# Substitutions in a nanobody designed against a peptidase inhibitor family I36 protein

The starting design is a 120-residue nanobody (VHH) that meets its target, an actinomycete peptidase inhibitor family I36 protein, with all three CDRs and part of its framework. The structures and binding outcomes described here are computer predictions, not measurements. Both chains are numbered sequentially, without an antibody numbering scheme.

Target: MRNRRMALGLVTSAAAAVALSSAGTAQAAPTGAADANGPSGCNNNVCVYTAYTGSGYQVWAEFDHSSVQDGHLDVWGPGLSRRSSPNGYWPAGHDTQRWSGQGDGQVCAEGWSRYGGQWHSVGLPCVTI

Starting design: QVKLQQSGGGLVQPGGSLRLSCAASESISGVKSVGWYRQAPGNQRELVATIFSSGYTAYADSVKGRFTISRDNAKNTVYLQMNNLEPGDTAVYYCNLKRWRGSSNILIYWGQGTQVTVSS

The predicted pose of the binder on its target:
Amino acid sequence: MRNRRMALGLVTSAAAAVALSSAGTAQAAPTGAADANGPSGCNNNVCVYTAYTGSGYQVWAEFDHSSVQDGHLDVWGPGLSRRSSPNGYWPAGHDTQRWSGQGDGQVCAEGWSRYGGQWHSVGLPCVTI
Amino acid sequence: QVKLQQSGGGLVQPGGSLRLSCAASESISGVKSVGWYRQAPGNQRELVATIFSSGYTAYADSVKGRFTISRDNAKNTVYLQMNNLEPGDTAVYYCNLKRWRGSSNILIYWGQGTQVTVSS
């Protein structure tokens, strides 16, 4: 009943919560200049991007030049424990939600691709905030 | 600074076609990637299609087989051919250009946006 609908809604809203993360949607990207005003970089098939905020930074990631049919992206950094994007299909260039952290140090992403029944790391770029 | 000028778009019936264009103020032959993203109200911006300097293309599942990204390097222009349009394709479409700044940074540029509306 309500609990079953809530549990099913929570399962779908976990994916929807990631998809409905308001970081990108609530602040539609402006025309012109890039909104990633912090350091960025790529390693293998993964890119990491940062933007400075008034209270810290935001980080997000994407697969660089090859789509991943079944996988996800992790990010971590100062004031931000490891976060994972949902498993699934990730076309190259599709960005994760943005996560926030604070402090100075290394911010990293790691891309994972599952094939042959095993997880394979396909890149681990790091940048210094 | 790269400027991206979009054209095309508009209102179309389901099953119809549109072609979007995005002209860059600088050469696109050496950039990291050029592509198209879209954003419908209440949703986050999502990838539609990307073409990389290698020629590799990537598409969102929802548009595969219906949309085709292409580029004309002589005109510094990227195109999105959209066929068999559905109401779910209604969104503002943005072109995007990524290029390297030195060895470590990536600069991202966006076009001004173009409304596509699919309705009967």
């Amino acid at each position: 009943m309500r609990n079953r609908r809530m549990a099913l809604g929570l399962v779908t809203s976990a994916a929807a919560a990631v998809a409905l993360s308001s970081a990108g949607t609530a602040q539609a990207a402006p025309t012109g200049a890039a909104d990633a005003n912090g350091p960025s970089g790529c390693n293998n098939n993964v890119c990491v991007y940062t933007a400075y905020t008034g209270s810290g930074y935001q980080v997000w990631a994407e697969f660089d030049h090859s789509s991943v049919q079944d996988g996800h992206l992790d990010v971590w950094g100062p004031g931000l424990s490891r976060r994972s994007s949902p498993n699934g299909y990730w076309p190259a260039g599709h960005d994760t939600q943005r996560w926030s952290g604070q402090g100075d140090g290394q911010v990293c992403a790691e891309g994972w691709s599952r094939y042959g029944g095993q997880w394979h790391s396909v890149g681990l770029p790091c940048v210094t905030i | 600074q790269v400027k991206l000028q979009q054209s095309g778009g508009g209102l179309v019936q389901p099953g119809g076609s549109l072609r979007l264009s995005c002209a860059a103020s600088e050469s696109i032959s050496g950039v990291k990637s050029v592509g198209w993203y879209r954003q419908a109200p209440g949703n986050q911006r999502e990838l539609v299609a990307t073409i990389f300097s290698s020629g590799y293309t990537a598409y969102a599942d929802s548009v595969k087989g219906r949309f085709t990204i292409s580029r004309d390097n002589a005109k510094n222009t990227v195109y999105l051919q959209m066929n068999n349009l559905e109401p779910g394709d209604t969104a503002v479409y943005y072109c995007n250009l990524k290029r390297w700044r030195g060895s470590s940074n990536i600069l991202i540029y966006w076009g001004q946006g173009t409304q596509v509306t699919v309705s009967s």

In CDR2, Phe52 lies against target Asp64, His65 and Ala92, and Tyr56 hydrogen-bonds to target Ser67. Framework Leu47 covers the target's Pro91–His94 loop. Binder Lys32 and Lys98 form salt bridges with target Asp64 and Glu62, respectively. In CDR3, Ile106 and Ile108 rest against target Tyr49.

## 1. Y109T

With Y109T, the design ranks about the same as the start. Tyr109, in CDR3, only grazes target Gly32 and Ala33, and threonine keeps a faint contact with Ala33, so the ring appears to contribute little in this pose. New hydrogen bonds elsewhere bring no net gain, and the starting design remains the current lead.

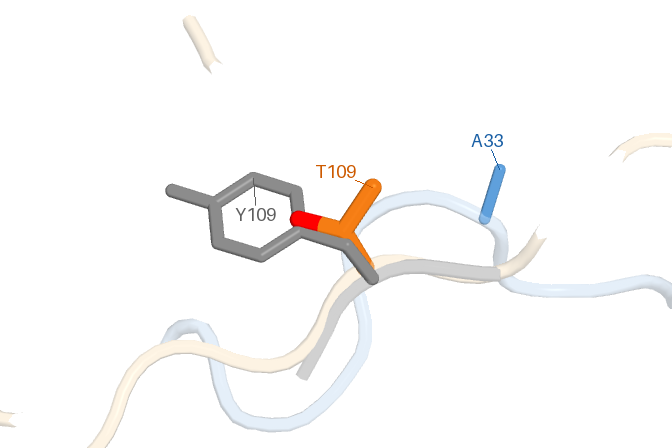
Y109T near target Ala33, with the old binder laid onto the new pose, the old side chain in gray, the new one in orange and target residues in blue. Each close-up shows one of several predicted models, with close polar atoms joined by dashes; only those that persist from model to model count as bonds in the text.

## 2. S33T/F52V/S104R

The combination S33T/F52V/S104R ranks better and becomes the current lead. In CDR1, Thr33 brushes target Glu62 and Gly93, where serine had no stable partner. Val52 gives up phenylalanine's contact with target Asp64 but keeps His65 and Ala92. In CDR3, Ser104 only skimmed the target, whereas Arg104 forms a backbone-to-backbone hydrogen bond with target Ser40.

The pose shifts, and binder Thr50 gains a hydrogen bond to the target's Ala92 backbone while binder Tyr37 loses one to Gly93. No single substitution can be credited, and all three are carried forward.

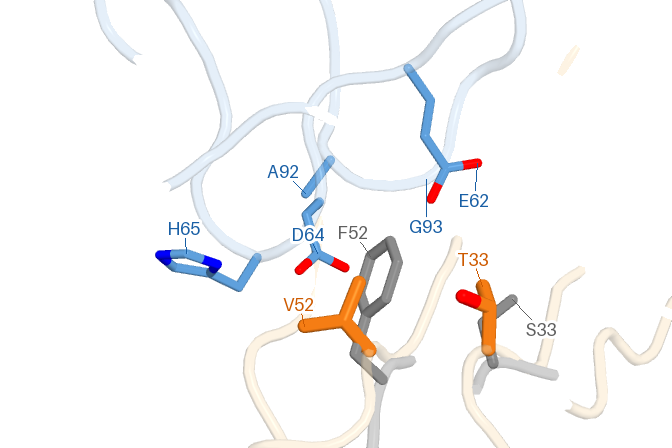
F52V and S33T beside target Glu62, Asp64, His65, Ala92 and Gly93, with the old binder laid onto the new pose.

## 3. I108T

I108T ranks far worse than the current lead. In the lead's pose, Ile108 sits against target Trp60. Threonine instead contacts target Asp35, bonding backbone to backbone, and the binder moves, pulling its Trp100 away from target Ser40 and Cys42. Several new hydrogen bonds do not compensate, which suggests that nonpolar contact with the tryptophan matters more.

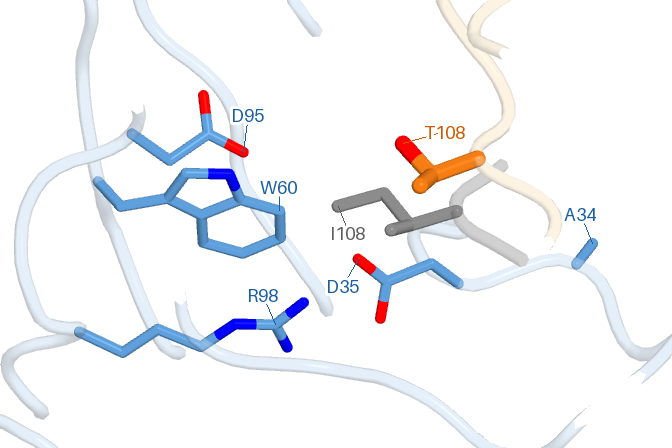
I108T among target Ala34, Asp35, Trp60, Asp95 and Arg98.

## 4. N105I

The design carrying N105I ranks better and takes over as the current lead. Asn105, in CDR3, hydrogen-bonds to the backbone of target Gly38, whereas isoleucine lies against target Asn37. The pose adjusts, and binder Trp110 loses contact with target Pro30. An exposed hydrogen bond competes with water, so a branched nonpolar side chain may gain more by covering this surface.

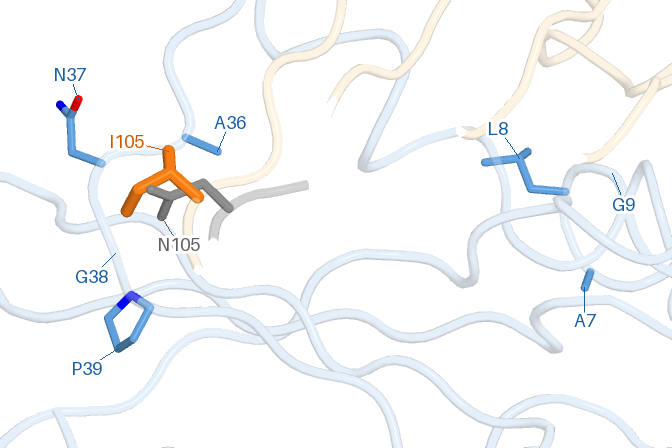
N105I beside target Ala36, Asn37, Gly38 and Pro39.

## 5. A58W/I105V/I108W

A58W/I105V/I108W ranks far worse, and no reliable complex is predicted. In the current lead, Ala58 touches target Pro91, Ile105 meets Asn37 and Ile108 meets Trp60. The tryptophans may be too bulky for these sites, but their effects cannot be separated from the shortening at 105.

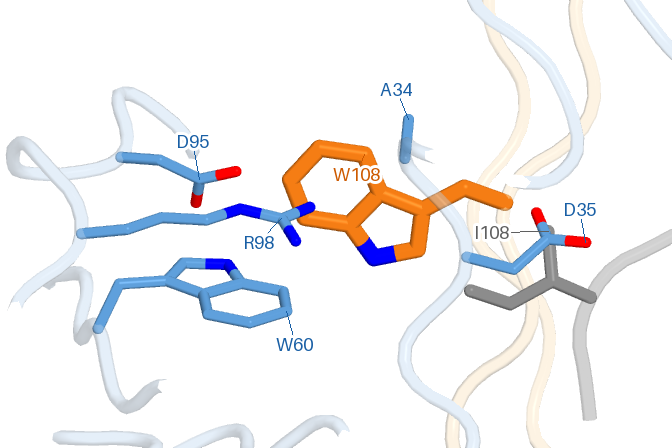
I108W with target Asp35, Trp60, Asp95 and Arg98.

## 6. V52Q

On its own, V52Q ranks worse. Glutamine hydrogen-bonds to the backbone of target Asp64 but abandons valine's packing against His65 and Ala92, and the pose shifts. This CDR2 site seems better served by nonpolar contact than by a flexible amide.

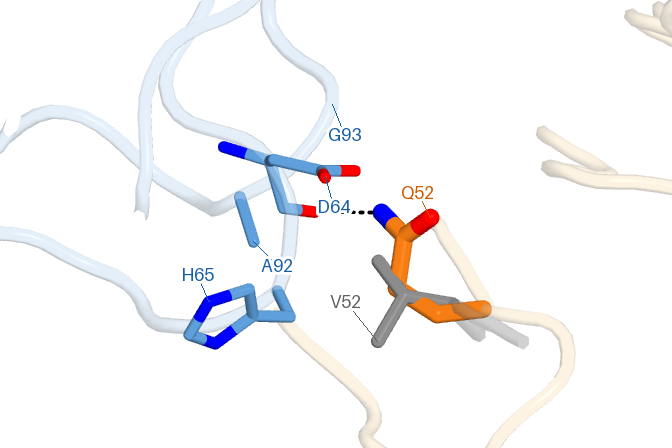
V52Q near target Asp64, His65, Ala92 and Gly93.

## 7. Y56Q/I105Y/I106L

Together, Y56Q/I105Y/I106L rank worse than the current lead. Tyr56 hydrogen-bonds to target Ser67 and lies against Ser67 and Ala92, while glutamine only grazes His65. Tyr105 spreads across target Asn37, Gly38 and Pro39, and Leu106 preserves the contact with target Tyr49. In the shifted pose, binder Lys64 also leaves target Tyr89. Losing the Tyr56 contacts is a plausible cause, though it is not isolated here.

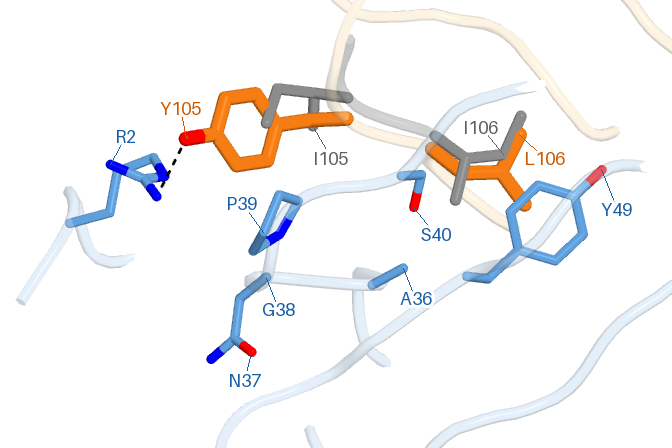
I105Y and I106L beside target Asn37, Gly38, Pro39, Ser40 and Tyr49.

## 8. R104F/L107D/I108P

The CDR3 variant R104F/L107D/I108P ranks far worse and has no dependable placement on the target. Arg104 had supplied a backbone bond to target Ser40 and Ile108 the contact with Trp60, while Leu107 had no persistent partner. Proline restricts the backbone and aspartate adds a charge, so the loop's shape may be disturbed.

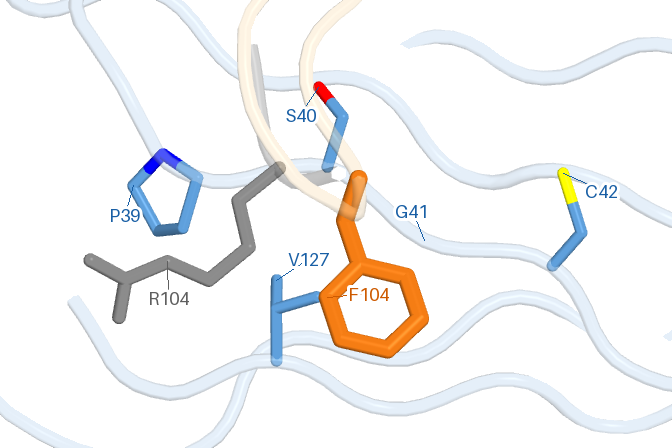
R104F near target Pro39, Ser40, Gly41 and Cys42, with the variant laid onto the earlier design's pose.

## 9. T33I/V52M/I105A

With T33I/V52M/I105A, the design ranks far worse, and the position of the binder becomes uncertain. Isoleucine removes a hydroxyl near target Glu62, methionine lengthens the side chain facing target His65 and Ala92, and alanine removes most of the one covering target Asn37. Any of these could contribute.

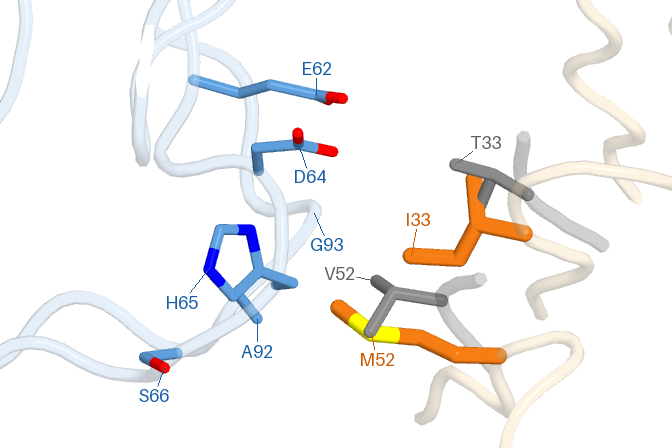
V52M and T33I among target Glu62, Asp64, His65, Ala92 and Gly93.

## 10. W100Y

Although it keeps an aromatic ring, W100Y ranks far worse. Trp100, in CDR3, spans target Ser40, Cys42 and Tyr49. Tyrosine makes no lasting contact, and the pose changes. The broader indole ring seems necessary to bridge this patch.

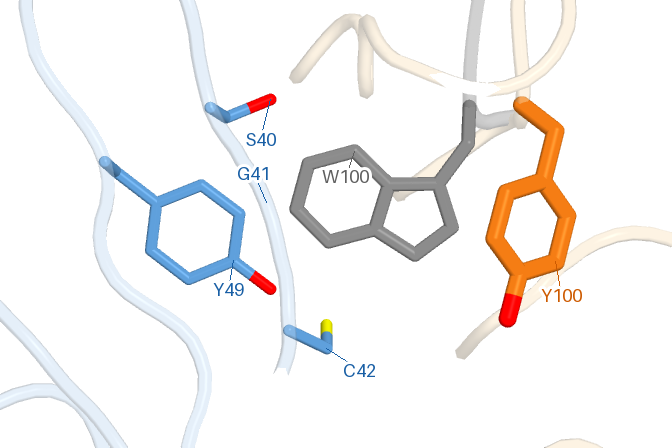
W100Y beside target Ser40, Gly41, Cys42 and Tyr49.

## 11. Y56F/R104G/I105Q

Y56F/R104G/I105Q ranks far worse than the current lead. Phe56 lacks the hydroxyl for bonding to target Ser67 and only brushes His65. Gly104 retains a backbone hydrogen bond to target Ser40, but Gln105 merely skims the target from Asn37 to Ser40. As the pose shifts, binder Trp100 leaves target Ser40 and Cys42, suggesting that both CDR2 and CDR3 are less well seated.

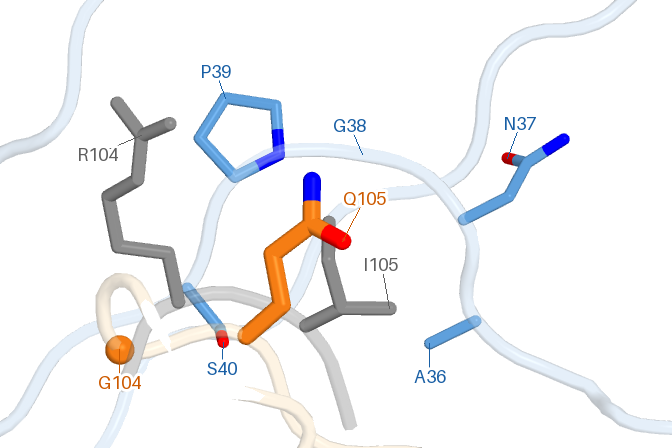
I105Q and R104G along target Ala36 to Ser40.

## 12. I108V

The single substitution I108V ranks far worse. Valine, one carbon shorter, loses target Trp60 and only lightly touches Ala33, Ala34 and Asp35. The binder moves, and its Tyr56 no longer rests against target Ser67. Because valine and threonine both fare poorly, isoleucine's reach appears to matter, and nonpolar character alone is not enough.

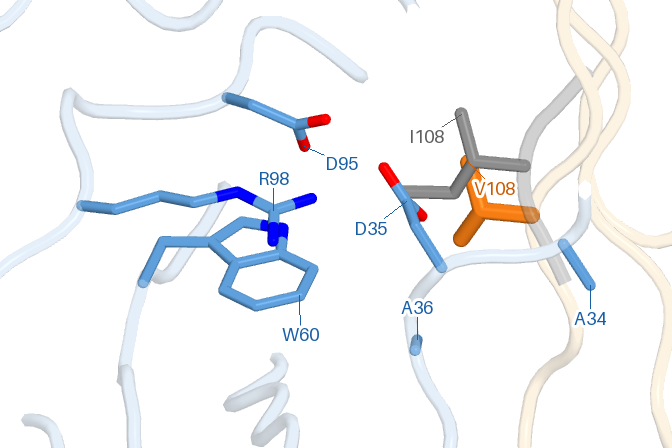
I108V among target Ala34, Asp35, Ala36 and Trp60.

## 13. A58L/I108F/Y109H

For A58L/I108F/Y109H, the design ranks far worse, with no trustworthy pose. The replaced residues contact target Pro91, Trp60 and Ala34, respectively. As in design 5, positions 58 and 108 are enlarged together, so crowding is possible at either, and the effect of histidine is unknown.

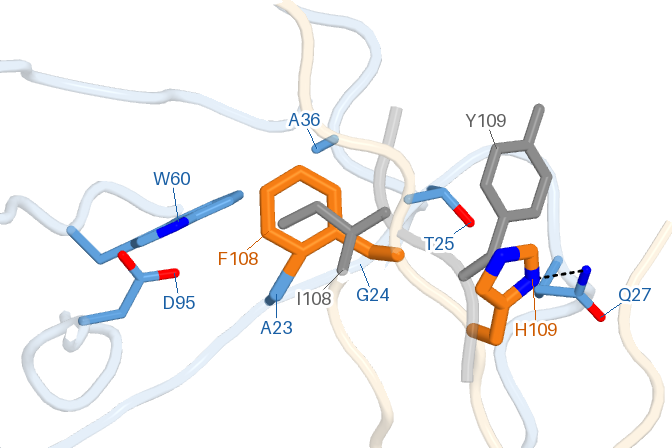
I108F and Y109H with target residues including Ala36, Trp60 and Asp95.

## 14. T33S/Y56Q/I108V

The set T33S/Y56Q/I108V ranks worse. In a shifted pose, Ser33 loses threonine's light contacts with target Glu62 and Gly93, Gln56 gives up target Ser67 and Ala92, and Val108 only grazes target Trp60 and Ala33–Asp35. The contacts do not explain why the drop is smaller than for I108V alone.

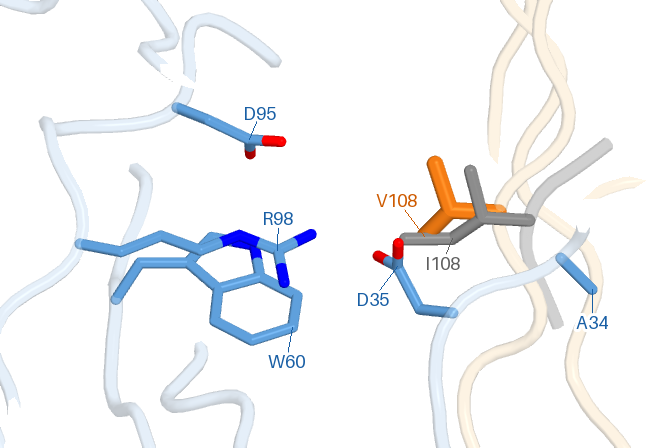
I108V near target Ala34, Asp35, Trp60, Asp95 and Arg98.

## 15. Y109G

Y109G ranks worse than the current lead. Tyr109 now lies against target Ala34, whereas glycine makes no stable contact and the pose shifts. Threonine was tolerated in the starting design, so the cost may reflect either this newer contact or glycine's added flexibility.

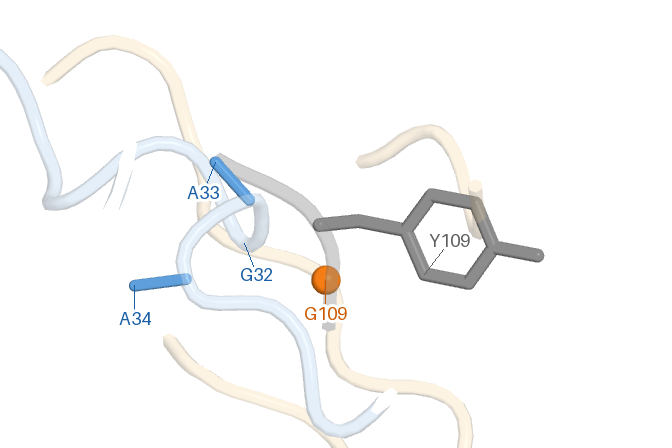
Y109G beside target Gly32, Ala33 and Ala34.

## 16. Y56F/Y59D/W100F

With Y56F/Y59D/W100F, the design ranks far worse and yields no reliable complex. The substitutions remove the hydroxyl facing target Ser67, place a charge where the binder's backbone bonds to target Tyr89, and shrink the ring spanning target Ser40, Cys42 and Tyr49. Design 10 suggests that losing Trp100 could be enough, but the individual shares are unresolved.

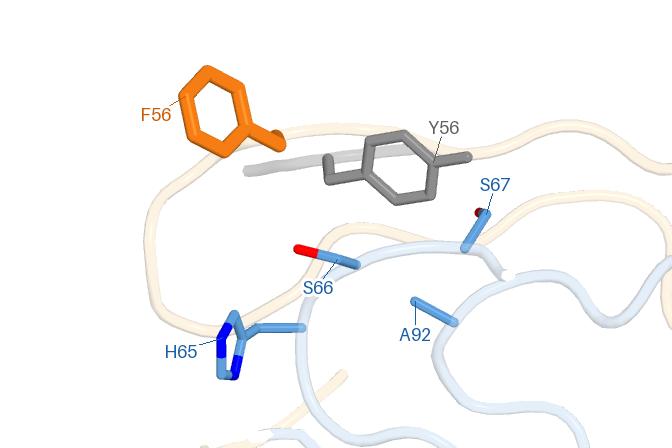
Y56F near target His65, Ser66, Ser67 and Ala92.

## The final design

The best design overall is design 4, which carries S33T/F52V/S104R/N105I. It ranks far better than the start, and its interface is predicted with confidence.

Final design: QVKLQQSGGGLVQPGGSLRLSCAASESISGVKTVGWYRQAPGNQRELVATIVSSGYTAYADSVKGRFTISRDNAKNTVYLQMNNLEPGDTAVYYCNLKRWRGSRIILIYWGQGTQVTVSS

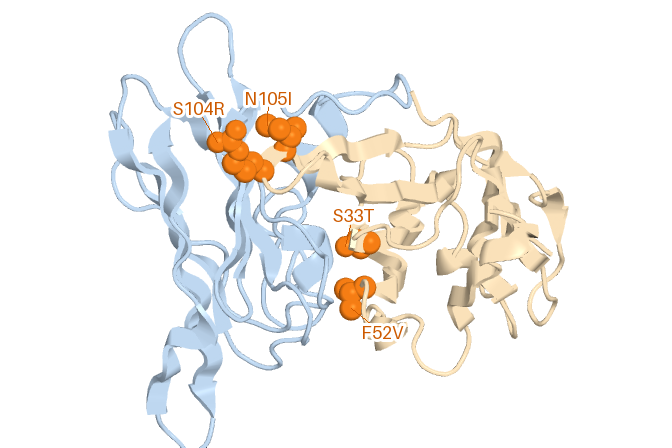
The whole final complex, with the target in pale blue, the binder in pale orange and the side chains that differ from the start as orange spheres.

## What the predictions favor for this target

The predictions favor closely fitted nonpolar side chains in CDR3: tryptophan at 100 across target Ser40, Cys42 and Tyr49, isoleucine at 108 against Trp60, and isoleucine at 105 over Asn37. Single substitutions support each choice. Alongside them, binder Ile106 contacts target Tyr49, Tyr109 contacts Ala34, and the backbone at 104 bonds to Ser40.

In CDR2, the favored design has a compact valine at 52 against target His65 and Ala92, a tyrosine at 56 bonding to Ser67, and a small alanine at 58 against Pro91. The evidence for 56 and 58 comes only from combined substitutions. Binder Lys32 and Lys98 complement the target's acidic Glu62, Asp64 and Asp95, although neither lysine was varied.

The changes to avoid are a smaller ring at 100, a shorter side chain at 108, glutamine at 52, glycine at 109 and, less certainly, added bulk at 58 or 108. At 52, 105 and 108, the predictions prefer nonpolar packing to the hydrogen bonds that polar alternatives make.